# Tuning a nanobody against a DUF4314 domain

The surface that this nanobody covers on its target, a DUF4314 domain-containing protein from Bacillota, is made mostly of loops, with a short stretch of strand among them. It mixes hydrophobic, acidic and basic side chains.

Target sequence, possibly one domain of the protein: MNGFPSQKEVKKIKEQYPKGTRIELISMNDPYSSIEPGTKGTVENIDDIGTLHMKWDNGRTLGVVPGEDSFKVISKPPEESMKQEQSMGGMSM

Starting nanobody: QVQLQESGGGLVQAGGSLRLSCAASGRTSSLNEMGWFRQAPGKEREFVAAIKLSDGSTYDADSVKGRFAISRDNAKNTVYLQMNSLKPEDTAVYYCAAVTFREPSLVDAENYYWGQGTQVTVSS

Every structure here is a model, and every effect on binding is predicted from those models rather than measured. Residues are numbered sequentially along each chain, and CDR1, CDR2 and CDR3 are the nanobody's binding loops. Each design is compared with the parent, the best sequence so far, and its substitutions carry forward only if it becomes the new parent.

## CDR3 and CDR2 on the target's loops

The first design makes E103->Y and P104->T in CDR3, and is thought to leave the binder less able to bind the target. Together they remove a charge and free a constrained backbone. Neither the starting sequence nor this variant can be placed reliably on the target, so contacts offer no explanation.

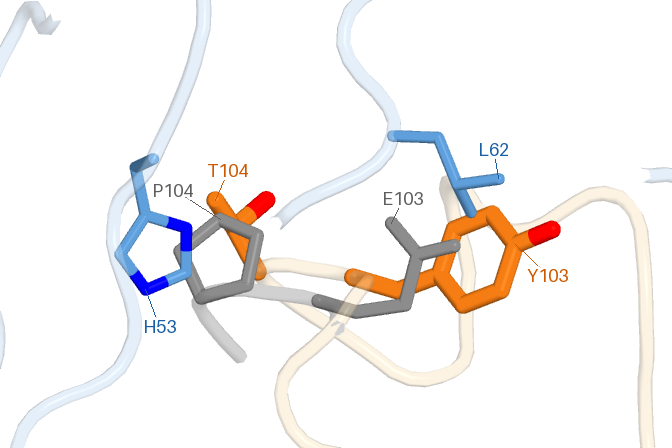
E103->Y and P104->T near target H53 and L62, with old side chains gray, new ones orange and target residues blue. These views use one predicted model apiece and draw its polar contacts as dashes; the text follows the consensus of the predictions, so the two can differ.

L53->F in CDR2 with Y113->L in CDR3 is a probable improvement, and becomes the parent. A defined binding arrangement now emerges, in which binder L113 rests against target Y32, a reasonable hydrophobic partner for leucine. Binder F53 finds no consistent contact. This hints that the leucine matters more, although the two are not tested apart.

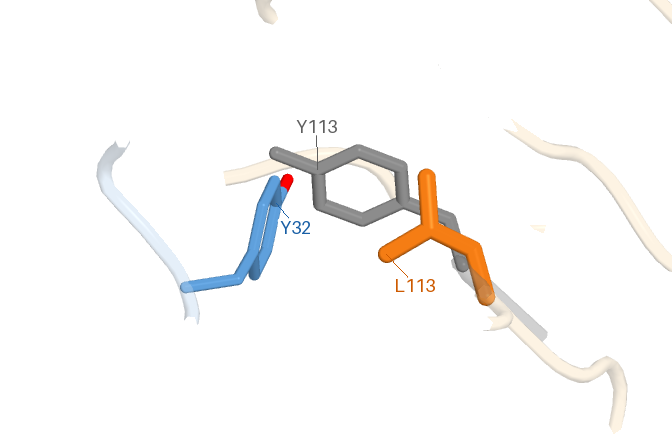
Y113->L beside target Y32.

With R102->Y and E110->D in CDR3, predicted affinity seems far lower than the parent's. In the parent, binder R102 lies along target M28, L62 and V65, forms salt bridges with D30 and D69, and hydrogen-bonds to the G63 backbone. Binder E110 pairs with target R60 and hydrogen-bonds to T61. Tyrosine lacks the positive charge and aspartate has less reach, and either could explain why the variant has no reliable placement.

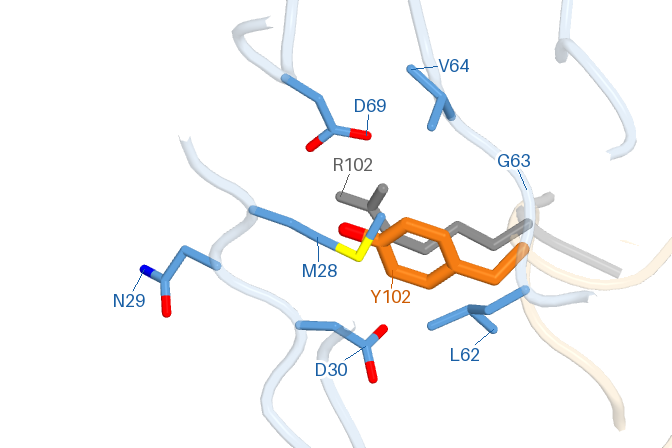
R102->Y laid onto the parent's pose, among target M28, D30, L62, G63 and D69.

The next design combines S54->A in CDR2 with F101->I and E103->Q in CDR3. Its predicted binding is judged far better, and it becomes the parent. Binder I101 keeps the phenylalanine's contact with target V65 and backbone hydrogen bond to T51, and adds I49, so a branched aliphatic side chain may fit this hydrophobic patch better. Binder A54 touches target F4 more lightly than serine did, while F53 now settles against it. Position 103 only grazes target H53 and L62, before and after. The gain belongs to the three substitutions together.

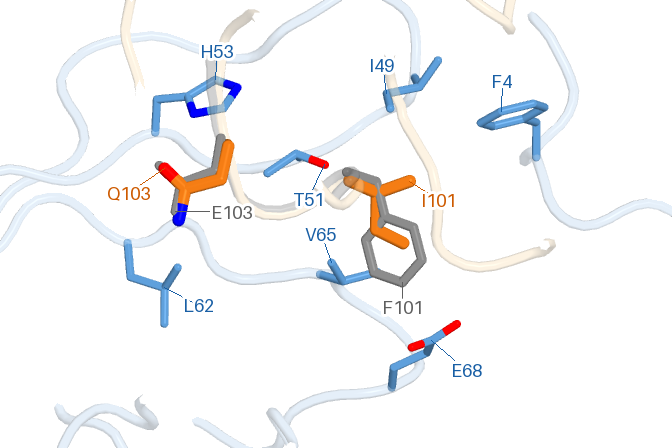
F101->I and E103->Q, with target I49, T51, H53, L62 and V65.

## The charged residues of CDR3 and their surroundings

A54->H in CDR2 with E110->W in CDR3 is thought to leave the binder much less able to bind. The model no longer settles on an arrangement. Tryptophan cannot reproduce the glutamate's salt bridge to target R60, and histidine adds bulk where alanine just brushes target F4 and I49. Either change may be responsible.

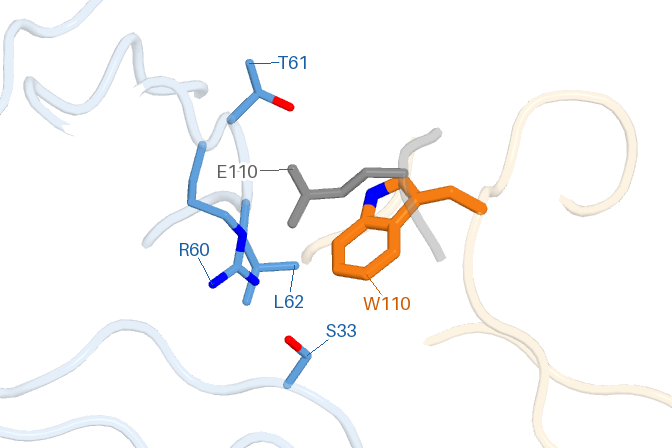
E110->W near target R60, T61 and L62.

N32->M in CDR1 with R102->Y in CDR3 is a probable large impairment, with no dependable model of the complex. Binder N32 has only slight contact with target I49, whereas R102 in this parent pairs with target D30, E68 and D69. Taking the positive charge out of that acidic cluster is the likelier cause, though methionine may contribute.

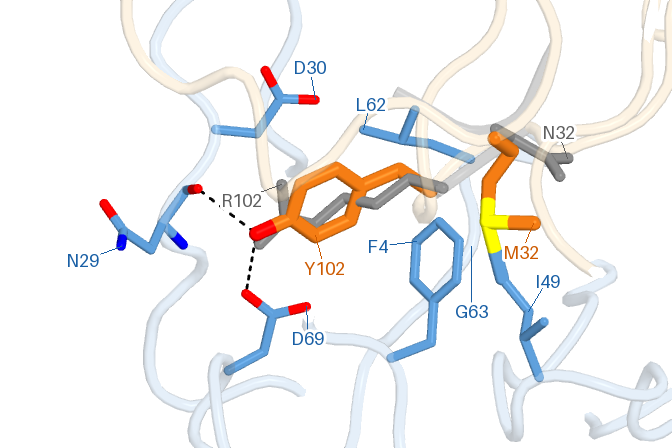
R102->Y and N32->M, with target D30, I49, G63 and D69.

For R27->Q in CDR1 with E110->F in CDR3, predicted affinity appears far below the parent's, and the binder's position becomes uncertain. Binder R27 only skims target N29 and E68. Phenylalanine might supply nonpolar contact with target L62, but it has no carboxylate for R60 and no side-chain hydrogen bond for T61, which looks like the greater sacrifice.

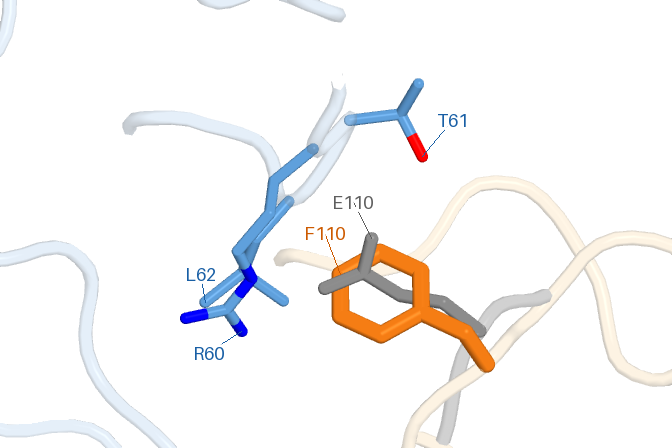
E110->F beside target R60, T61 and L62.

The design with R102->Y and Y112->A, both in CDR3, is judged far worse in predicted binding. It too cannot be placed with confidence. Binder Y112 has no regular contact with the target, although it could support the loop. Tyrosine at 102 has now given this result with three different companions, which strengthens the suspicion that the acidic cluster needs the arginine.

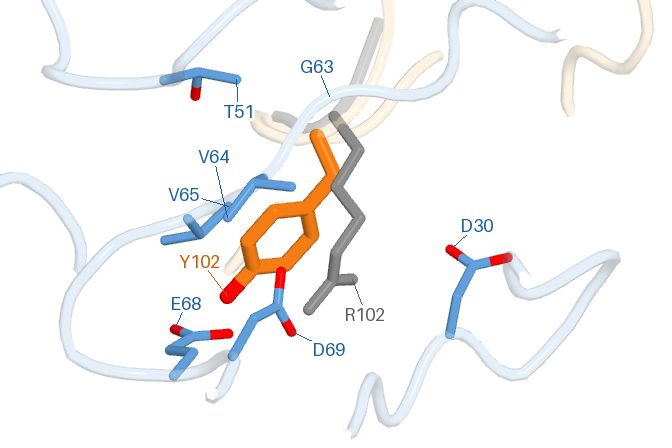
R102->Y laid onto the parent's pose, with target D30, G63, V65, E68 and D69.

## Around target F4, I49 and the neighboring strand

L31->F in CDR1 with F53->H in CDR2 is thought to leave the binder less able to bind. Binder F31 brushes target F4, as leucine did, and also Y32, while the new histidine keeps the contact with F4. Binder T100 gains a hydrogen bond to target D30, but framework V2 loses its backbone hydrogen bond to target Y32. That loss, or a more polar ring against F4, may be the cost, but the contacts do not decide it.

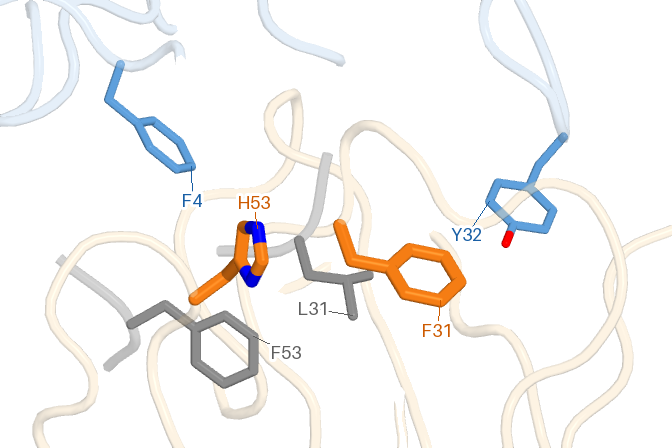
F53->H and L31->F, with target F4 and Y32.

I101->E with E110->Q in CDR3 is a probable large impairment, and no clear binding arrangement survives. Glutamate at 101 brings a charge to the position that meets hydrophobic target I49 and V65. Glutamine at 110 keeps the length and can still hydrogen-bond, but cannot form the salt bridge with target R60. Both are plausible liabilities.

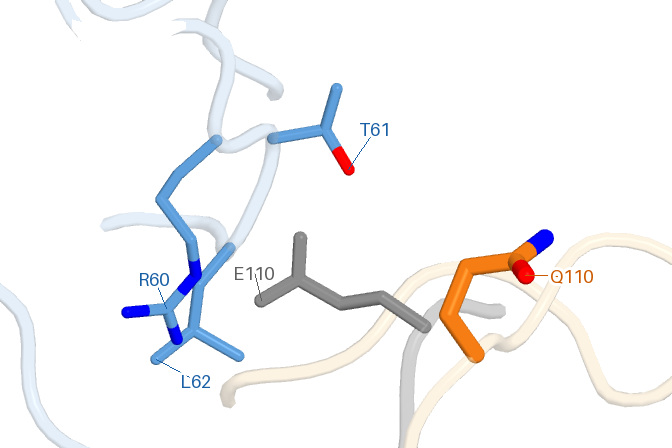
E110->Q laid onto the parent's pose, next to target R60, T61 and L62.

With I101->V and E110->R in CDR3, predicted affinity is seemingly far lower, and the placement is again unresolved. Valine is a modest trim of the side chain that meets target I49 and V65. Arginine at 110 is more drastic, setting a positive charge where the parent faces target R60. Repulsion is a reasonable inference, and it prevents a fair reading of the valine.

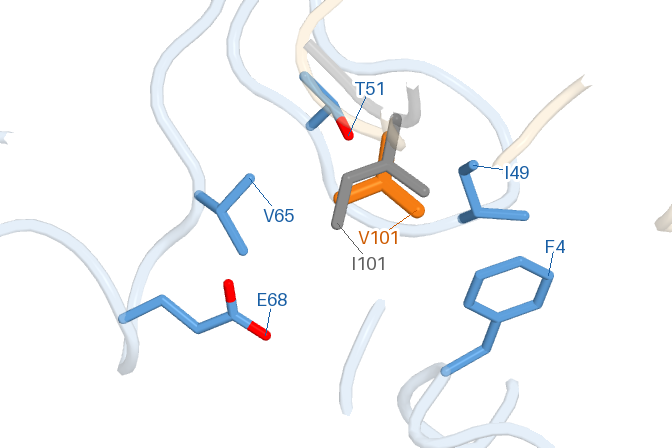
I101->V among target F4, I49, T51 and V65.

Another design makes R102->H, Q103->S and P104->T in CDR3, and its predicted binding is judged far worse. This complex stays well enough defined to inspect. Binder H102 keeps the arginine's packing and backbone bond to target G63, and hydrogen-bonds to D69, but the salt bridges are gone. Binder S103 grazes only target L62, and T104 hydrogen-bonds to target H53 where proline lay against it. Binder E110 and N111 gain bonds to the target backbone, though E110 loses packing with L62. Extra hydrogen bonds apparently do not repay the lost charge pairing and proline.

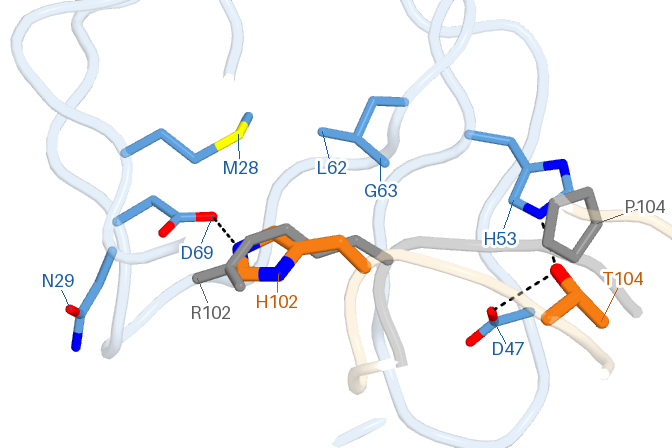
R102->H and P104->T, with target M28, H53, L62, G63 and D69.

F53->L in CDR2 with Y112->I in CDR3 is thought to leave the binder better able to bind, and becomes the parent. Position 53 returns to its starting leucine and touches target F4 more lightly, while I112, like the tyrosine, has no persistent target contact. Elsewhere, binder N32 closes against target I49, and E110 gains a hydrogen bond to the target L62 backbone. The benefit may therefore be indirect, through how the loops sit.

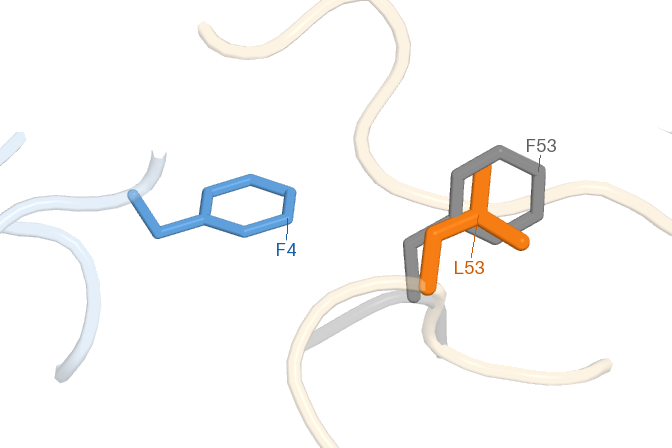
F53->L next to target F4.

## Where the three binding loops meet the target

L31->W in CDR1 with I101->L and E110->D in CDR3 is a probable large impairment, leaving no trustworthy placement. Tryptophan adds bulk where leucine skims target F4, and leucine at 101 changes the branching presented to target I49 and V65. Aspartate keeps the charge at 110 but may be too short to reach both target R60 and the T61 and L62 backbone. The three effects cannot be separated.

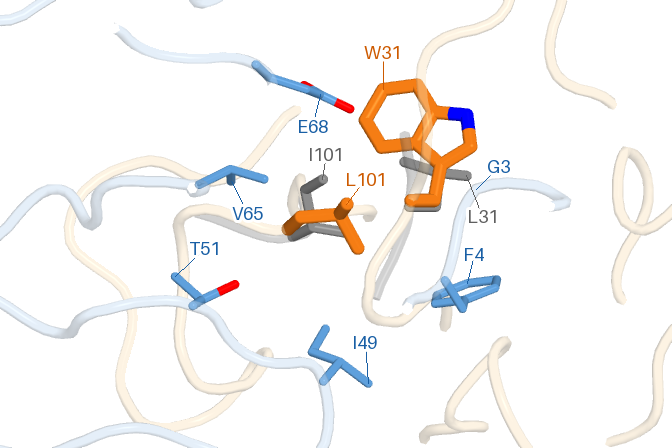
I101->L and L31->W, with target F4, I49, T51 and V65.

For N32->W in CDR1 with R102->H and Q103->R in CDR3, predicted affinity seems far lower, and the model finds no convincing arrangement. Binder N32 now sits against target I49, where tryptophan may crowd. Histidine again gives up the arginine's salt bridges. An arginine one position along evidently does not rescue this combination, perhaps because position 103 lies by target H53 and L62 rather than the acidic cluster.

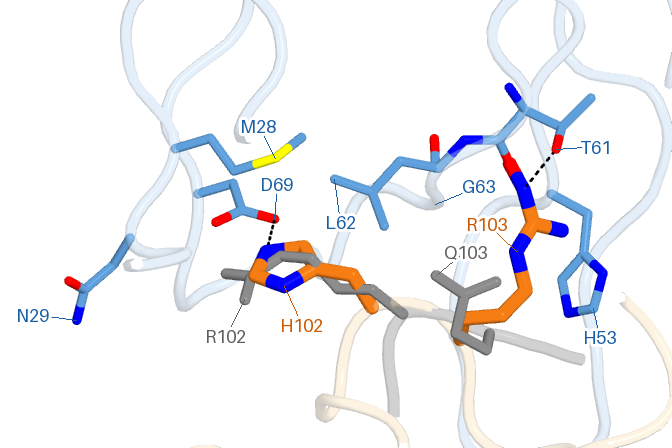
R102->H and Q103->R, with target M28, H53, L62, G63 and D69.

The design with A54->S in CDR2 and I101->P and Q103->V in CDR3 is judged far worse in predicted binding. Binder S54 still meets target F4, and V103 brushes L62. P101 retains the backbone hydrogen bond to target T51 but loses I49 and V65. The binder shifts, with T100 and N111 gaining contacts along target D30 to Y32, while E110 loses packing with R60 and T61 and its bond to the L62 backbone. Losing the hydrophobic fit at 101 may allow this drift.

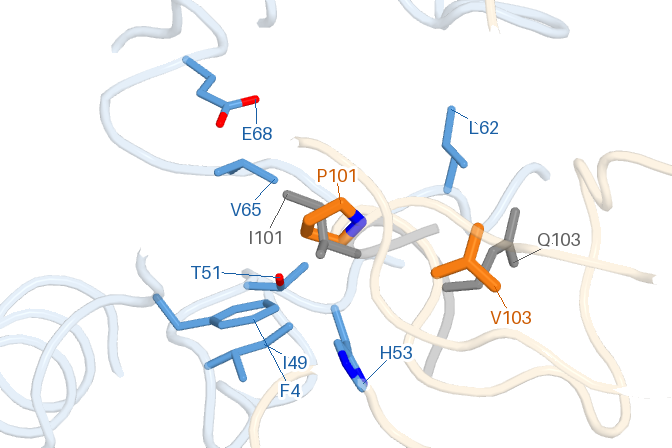
I101->P and Q103->V, with target I49, T51, H53, L62 and V65.

L53->F in CDR2 with T100->L and I101->Y in CDR3 is thought to leave the binder much less able to bind. Binder L100 adds target P31 to its contact with Y32. Y101 keeps target V65 and T51, reaches F4 and hydrogen-bonds to E68, but gives up I49. Binder N111 gains target Y32, while positions 53 and 54 both lose their hold on F4. The larger side chains may buy new contacts by displacing better ones.

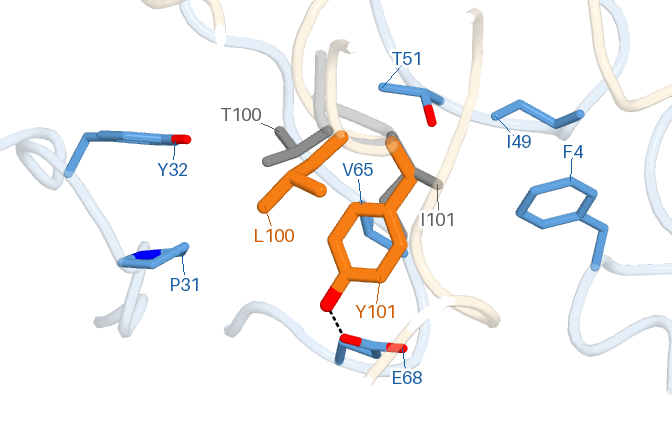
I101->Y and T100->L, with target F4, P31, Y32, I49, V65 and E68.

## What this target wants from a binder

The best design overall carries S54->A, F101->I, E103->Q, Y112->I and Y113->L. It is predicted to bind far better than the start, and its modelled interface is moderately confident.

Its sequence: QVQLQESGGGLVQAGGSLRLSCAASGRTSSLNEMGWFRQAPGKEREFVAAIKLADGSTYDADSVKGRFAISRDNAKNTVYLQMNSLKPEDTAVYYCAAVTIRQPSLVDAENILWGQGTQVTVSS

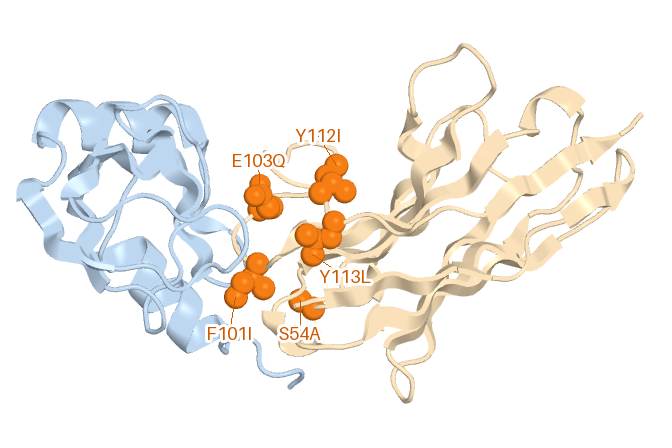
The whole final complex, with the target pale blue, the binder pale orange and side chains that differ from the start as orange spheres.

The predictions favor an interface carried by CDR3, with two opposite charges. Binder position 102 suits arginine, which lies along target M28, L62 and V65 and pairs with D30, E68 and D69. Position 110 suits glutamate, which pairs with target R60 and bonds to the T61 and L62 backbone. Every design that replaces either is predicted to be far worse, although each also carries other substitutions.

Around these charges, the predictions favor compact nonpolar side chains: isoleucine at 101 against target I49 and V65, leucine at 113 against Y32, proline at 104 against H53, and alanine at 54 against F4. Binder N32 adds contact with target I49, while T100 and framework Q1 and V2 meet the target's P31 and Y32 loop.

The modelled results argue against neutralizing or reversing either charge, shortening the glutamate, or putting a charge, a proline or an aromatic ring at 101. Bulkier residues at binder positions 31 and 32 also appear only in designs predicted to be weaker. Additional contacts do not appear to help when they cost the salt bridges or the fit against target I49.